Changes to a minibinder against a GNAT family acetyltransferase

The starting design was an 81-residue minibinder against a GNAT family acetyltransferase from unclassified Lachnospiraceae. Nothing was measured in a lab: structures and outcomes alike were computed.

Target sequence: MTKREDLLSLGFYERSPYTGSDGQMRYRIAKEEDKEAGTKELVCTIWPGPYSFDHTDDTQKITFRADFSEDGMNEIITWLNQKSDDYQDNPAYGIHD

Starting design: SILEKAIEAALDSFFKLVEDNEDVLTVTQLELIRNNYKRDFIYDPPASDEMKKKVIKALKKVEKKYQKRFDRIKKRIEKRQ

Predicted starting complex, target first:
């Protein structure tokens, strides 16, 4: 399960993406900003581990978008926890941190 | 060695990331980033279990080189917190 303290501050996401894990589920949280539209979003992508975002095929990635806010972080946490069990029985992933 | 030099380059990227964000990190968050960065390095790109063991050993050998730099960042964050 993912808790708010497992994730970084909005101040971090203003500058940098973050890749983390919930067991076998990998996730990446990043800012996407469209200054012409006046929108700023948190974009969370998940995929089955153990490899990085860049070394995982895009067909294995699904994405959730939320407002760039603490409410958006809470929505991301809810979504990550809804998806988490789908990823924990990956037989190819045998090494733990 | 070639593997140790690759690890040193990856550590330079890690330190740039955390130093650029030092003012918005807690110590707990610094440790989360460090642990995740090590996991990515061990598993990326896909490699045999034998190669992963070699990477783990080389990473431990190189960690001594960066430990003082990491501790200085940690102490600066502790003083702000």
């Amino acid at each position: 399960m993912t808790k708010r303290e497992d994730l970084l501050s909005l101040g971090f996401y203003e500058r940098s993406p973050y890749t983390g894990s919930d067991g076998q589920m990998r996730y990446r949280i990043a800012k996407e900003e469209d200054k012409e539209a006046g929108t700023k979003e948190l974009v969370c992508t998940i995929w089955p581990g153990p490899y990085s975002f860049d070394h995982t095929d895009d067909t294995q990635k699904i994405t959730f978008r939320a407002d760039f806010s603490e409410d958006g972080m809470n929505e991301i946490i809810t979504w990550l926890n809804q998806k988490s069990d789908d990823y924990q029985d990956n037989p190819a992933y045998g090494i733990h941190d | 060695s070639i593997l140790e030099k690759a690890i040193e380059a990856a550590l330079d990227s890690f330190f740039k990331l955390v130093e650029d964000n030092e003012d918005v990190l807690t110590v707990t968050q610094l440790e989360l980033i460090r642990n995740n960065y090590k996991r990515d390095f061990i598993y990326d790109p896909p490699a045999s279990d034998e190669m992963k063991k070699k990477v783990i050993k080389a990473l431990k050998k190189v960690e001594k080189k960066y430990q003082k730099r990491f501790d200085r960042i940690k102490k600066r964050i502790e003083k702000r917190q």

The end of the binder's first helix and the following loop lay against target F12, R15 and S16. Helix 2 set I33 among target L8, F12 and Y18, and N36, R39 and D40 around target R26. The next loop reached target Y51, S52 and H55. Residues not marked as the target's are the binder's. Each mutant was compared with the reference, the best design up to that point.

The L17T/P46R mutant was predicted to bind comparably to the reference, and was set aside. In helix 1, L17 had only grazed target F12 and S16, whereas threonine packed against that phenylalanine. Loop residue P46 had rested on target Y51 and H55. Arginine found no lasting partner, though P45 picked up target Y51, perhaps compensating.

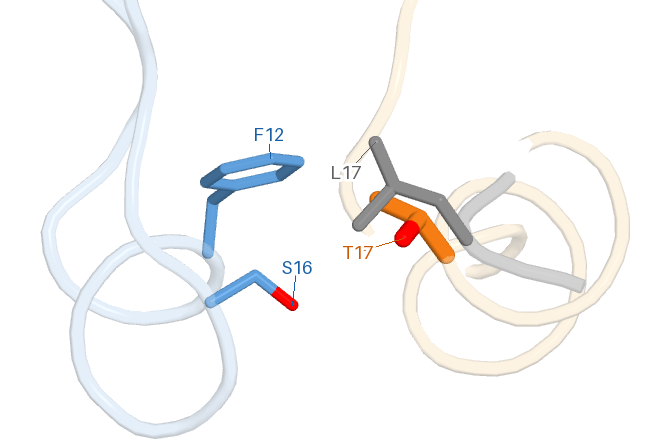
L17T beside target F12 and S16, with the old side chain gray, the new one orange and target residues blue. Here and below, any dashes link polar atoms that lie close in one sampled model; some don't hold up in repeat predictions, and the text doesn't count them.

The I33M mutant was modelled as binding about as tightly as the reference, and was not kept. Methionine occupied the same patch of target L8, F12 and Y18 and added a backbone hydrogen bond to the tyrosine, while N21 lost its bond to target S16. The patch seemed to accept either hydrophobic shape.

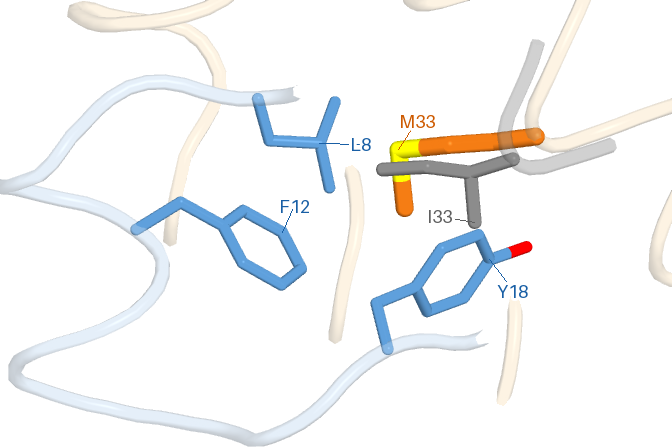
I33M with target L8, F12 and Y18.

Relative to the reference, R39K was expected to bind about the same, so arginine stayed. It had hydrogen-bonded to target S21 and Y93 while lying against the like-charged target R26. Lysine merely brushed target S21, suggesting that those contacts brought little net benefit.

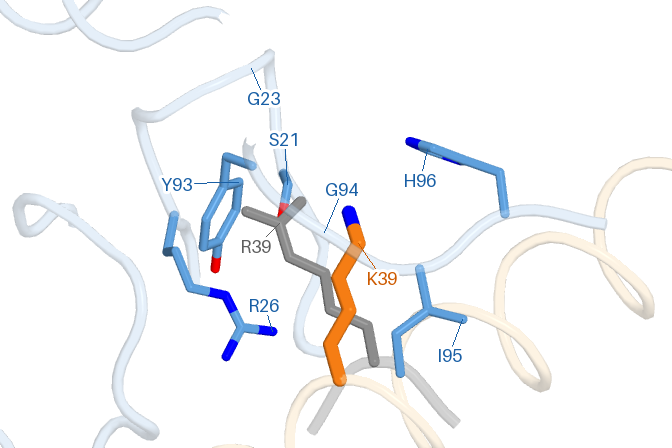
R39K near target S21, R26 and Y93.

The binder with D20K was predicted to bind more avidly than the reference, and replaced it. At this helix 1 position, lysine kept the backbone hydrogen bond to target R15, and also packed against that residue and bonded to its backbone. The longer reach may have been what helped.

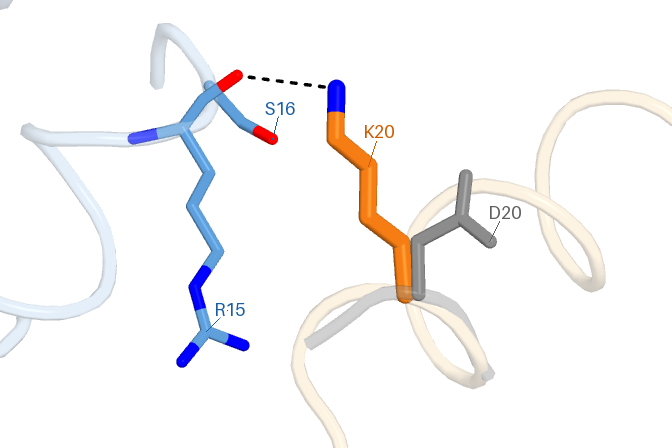
D20K beside target R15 and S16.

The computed binding outcome for V24T/N36K was a large loss against the reference, and both changes were dropped. V24, in the first loop, had covered target G11 and F12, and N36 in the reference hydrogen-bonded to target Y18. The mutant could not be placed reliably. A hydroxyl on a nonpolar contact or a positive charge near target R26 could have been responsible.

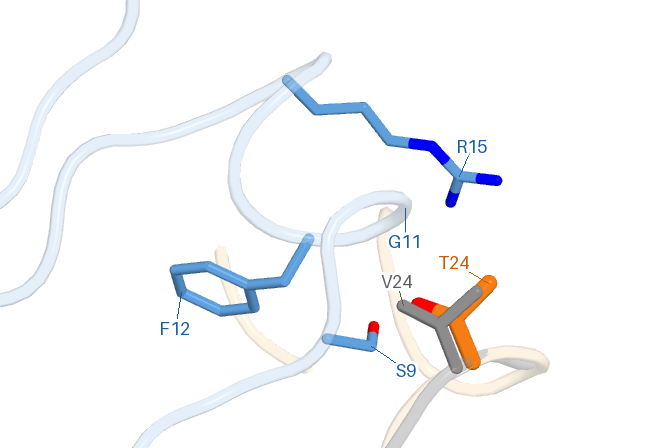
V24T overlaid on the reference's pose, with target S9, G11, F12 and R15.

With L17N/L25P, predicted binding worsened sharply, and the reference stood. Both leucines had leaned on target F12, and no dependable arrangement emerged without them. Asparagine is polar and proline restricts the backbone, so either might have disrupted the packing around that ring.

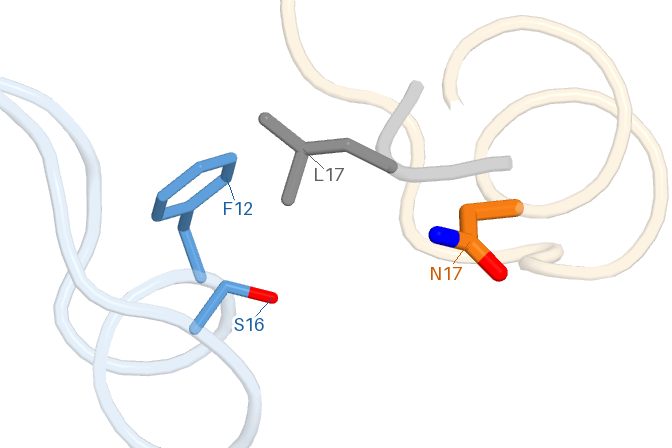
L17N overlaid on the reference's pose, with target F12 and S16.

The L17V/N36E mutant was a stronger predicted binder than the reference, and was carried forward. Valine preserved the contact with target F12. Glutamate traded asparagine's hydrogen bond to target Y18 for packing against target Y18 and G20, a hydrogen bond to target S21 and a salt bridge with target R26. That network made N36E the likelier contributor, though neither change was tested alone.

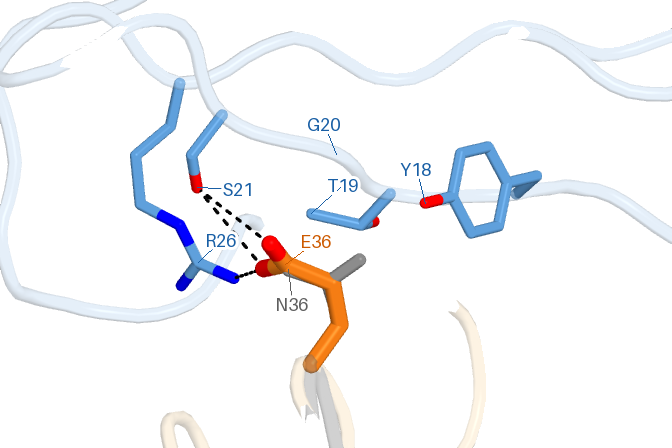
N36E with target Y18, G20, S21 and R26.

The complex with L32M/K54E was modelled as tighter than the reference's, and both changes were kept. Methionine in helix 2 lay against target D6, as leucine had, and position 54 in helix 3 made no stable contact before or after. D40 gained packing against target S52, but the contacts did not clearly explain the improvement.

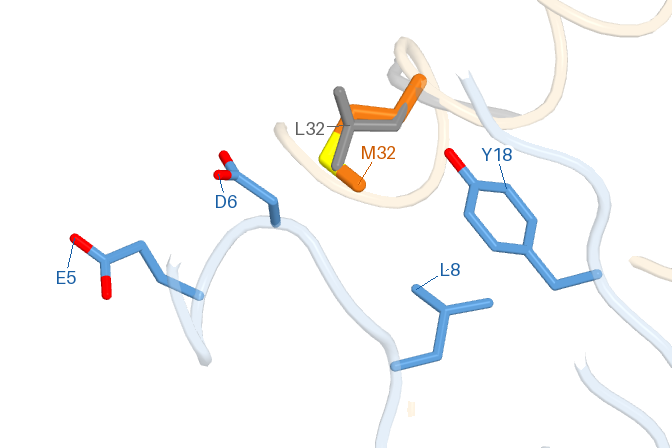
L32M near target E5, D6, L8 and Y18.

Relative to the reference, N21A/V24L was expected to bind far worse, and was discarded. At the end of helix 1, alanine still touched target F12 but lost asparagine's hydrogen bond to target S16 and its packing against target R15. Leucine exchanged target F12 for target R15, which the K20 side chain no longer held. Either change could have unsettled this cluster.

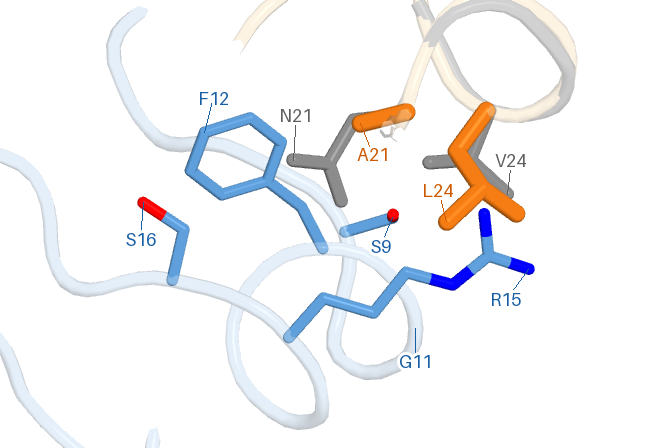
N21A and V24L with target G11, F12, R15 and S16.

The binder with A47S was predicted to bind about as avidly as the reference, and was not adopted. Neither side chain at this loop position engaged the target consistently, so the added hydroxyl presumably had little to act on.

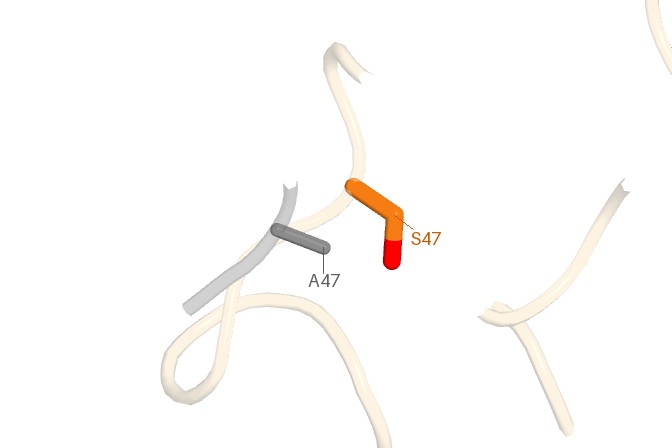
A47S, with no target residue near enough to draw.

The computed binding outcome for K20E/E36Q was a wash, leaving the reference unchanged. E20 lost lysine's bond to the backbone of target R15 but still packed against that residue, consistent with length mattering more than charge. Q36 kept glutamate's packing and its bond to target S21, and replaced the salt bridge to target R26 with a hydrogen bond. A neutral partner apparently sufficed in this pairing.

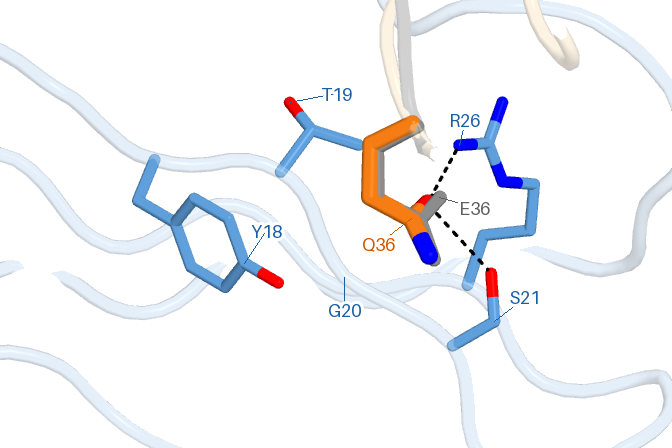
E36Q with target Y18, T19, G20, S21 and R26.

With Q29E/D40N, predicted binding worsened, and neither helix 2 change was kept. E29 lay against target L8 as glutamine had. N40 reduced the salt bridge with target R26 to a hydrogen bond and lost touch with target S52. The cost could have come from that missing charge or from the new one beside a hydrophobic residue.

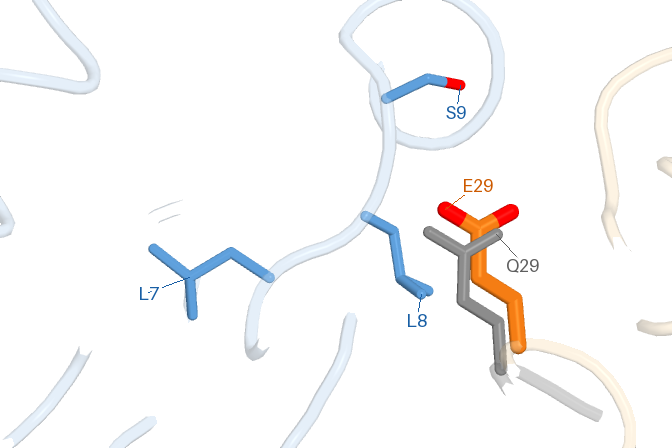
Q29E beside target L7, L8 and S9.

The V17A/E36R mutant was a far weaker predicted binder than the reference, and was dropped. Alanine no longer reached target F12. Arginine kept the bond to target S21 and formed a salt bridge with target D97, but gave up target Y18 and R26, while D40 and D44 lost contacts with target S52. Charge reversal near target R26 plausibly hurt, though its effect could not be separated from alanine's.

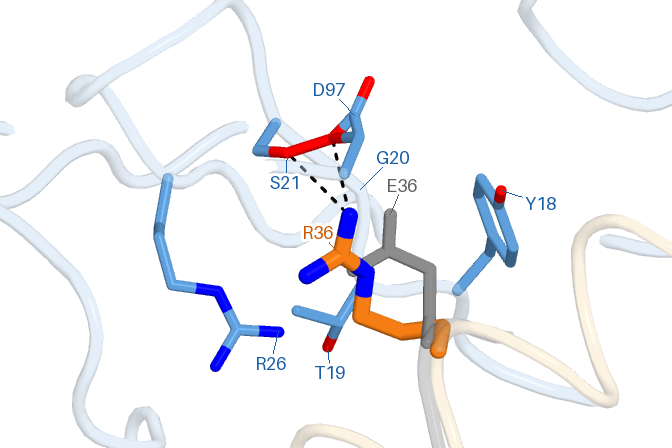
E36R with target Y18, S21, R26 and D97.

The I33G mutant was modelled as binding far less tightly than the reference, so isoleucine stayed. Its side chain had filled the space among target L8, F12 and Y18, and without it the binder had no credible placement. Glycine probably emptied that hydrophobic site and may also have loosened helix 2.

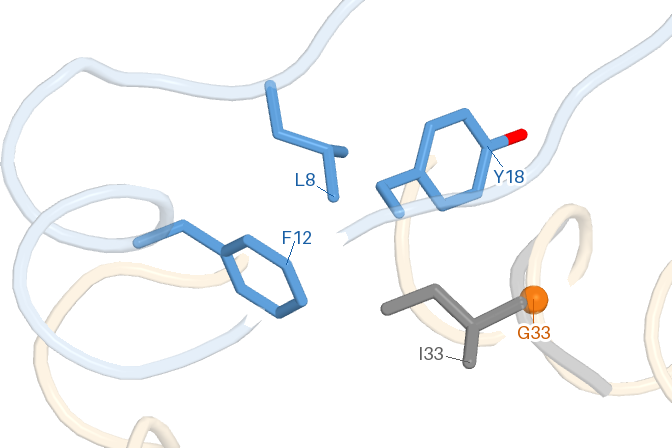
I33G overlaid on the reference's pose, with target L8, F12 and Y18.

Relative to the reference, N21D was expected to bind far worse, and was rejected. Aspartate kept the packing against target F12 and R15 and the hydrogen bond to target S16, so the contacts did not explain the loss. One possibility was the cost of partly burying a charge beside the aromatic ring.

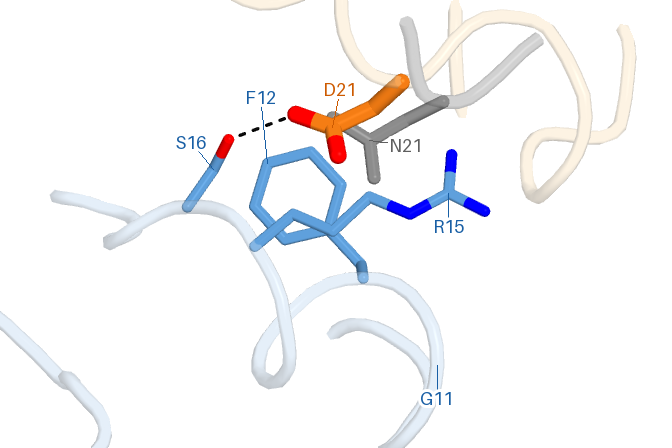
N21D with target G11, F12, R15 and S16.

The binder with D23N/Q29L was predicted to bind far less avidly than the reference, and was left behind. Loop residue D23 had formed a salt bridge with target R15, and Q29 had rested against target L8. The mutant's position on the target was uncertain. Losing the salt bridge was a plausible cause, but the leucine could not be ruled out.

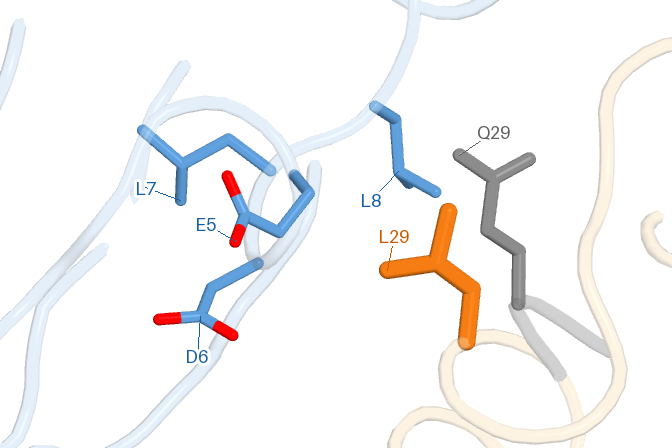
Q29L near target E5, D6, L7 and L8.

The computed binding outcome for E50Y/K52F was a gain, and this mutant became the reference. Aromatic side chains replaced charged ones at loop position 50 and at position 52 in helix 3, neither in sustained contact with the target before or after. R39 gained a hydrogen bond to the backbone of target G23. The benefit was presumably indirect, and its source remained unclear.

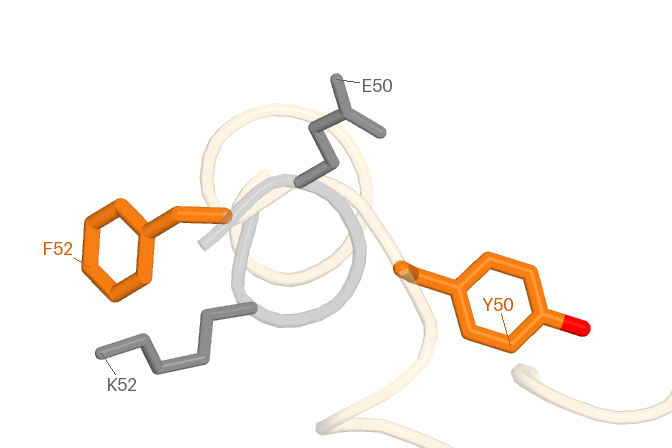
E50Y and K52F, with no target residue near enough to draw.

The best design carried L17V/D20K/L32M/N36E/E50Y/K52F/K54E. It was predicted to bind far better than the start, with a confidently modelled interface.

Final design: SILEKAIEAALDSFFKVVEKNEDVLTVTQLEMIRNEYKRDFIYDPPASDYMFKEVIKALKKVEKKYQKRFDRIKKRIEKRQ

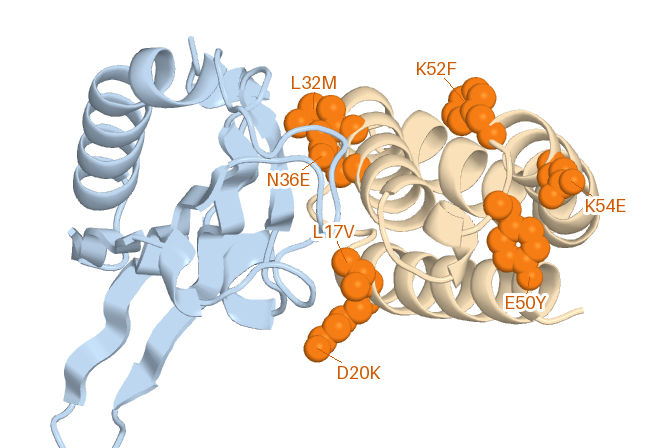
The final complex, with the target pale blue, the binder pale orange and side chains that differ from the start as orange spheres.

The predictions favored hydrophobic cover for target L8, F12 and Y18: isoleucine or methionine at 33, with V17, V24 and L25 gathered around the phenylalanine. Beside target R15 and S16, they favored a long side chain at 20 and neutral asparagine at 21, with the D23 salt bridge retained. Around target S21 and R26, they favored glutamate at 36, or glutamine when paired with E20, along with aspartate at 40. Y43, D44 and P45 continued the interface across target P50, Y51, S52 and H55, while positions 39 and 47 tolerated conservative changes.

The clearest things to avoid were glycine at 33 and aspartate at 21. Positive charge at 36, neutralizing D23 or D40, and the replacements tried at 24, 25 and 29 also accompanied predicted losses, although each was seen only alongside another change.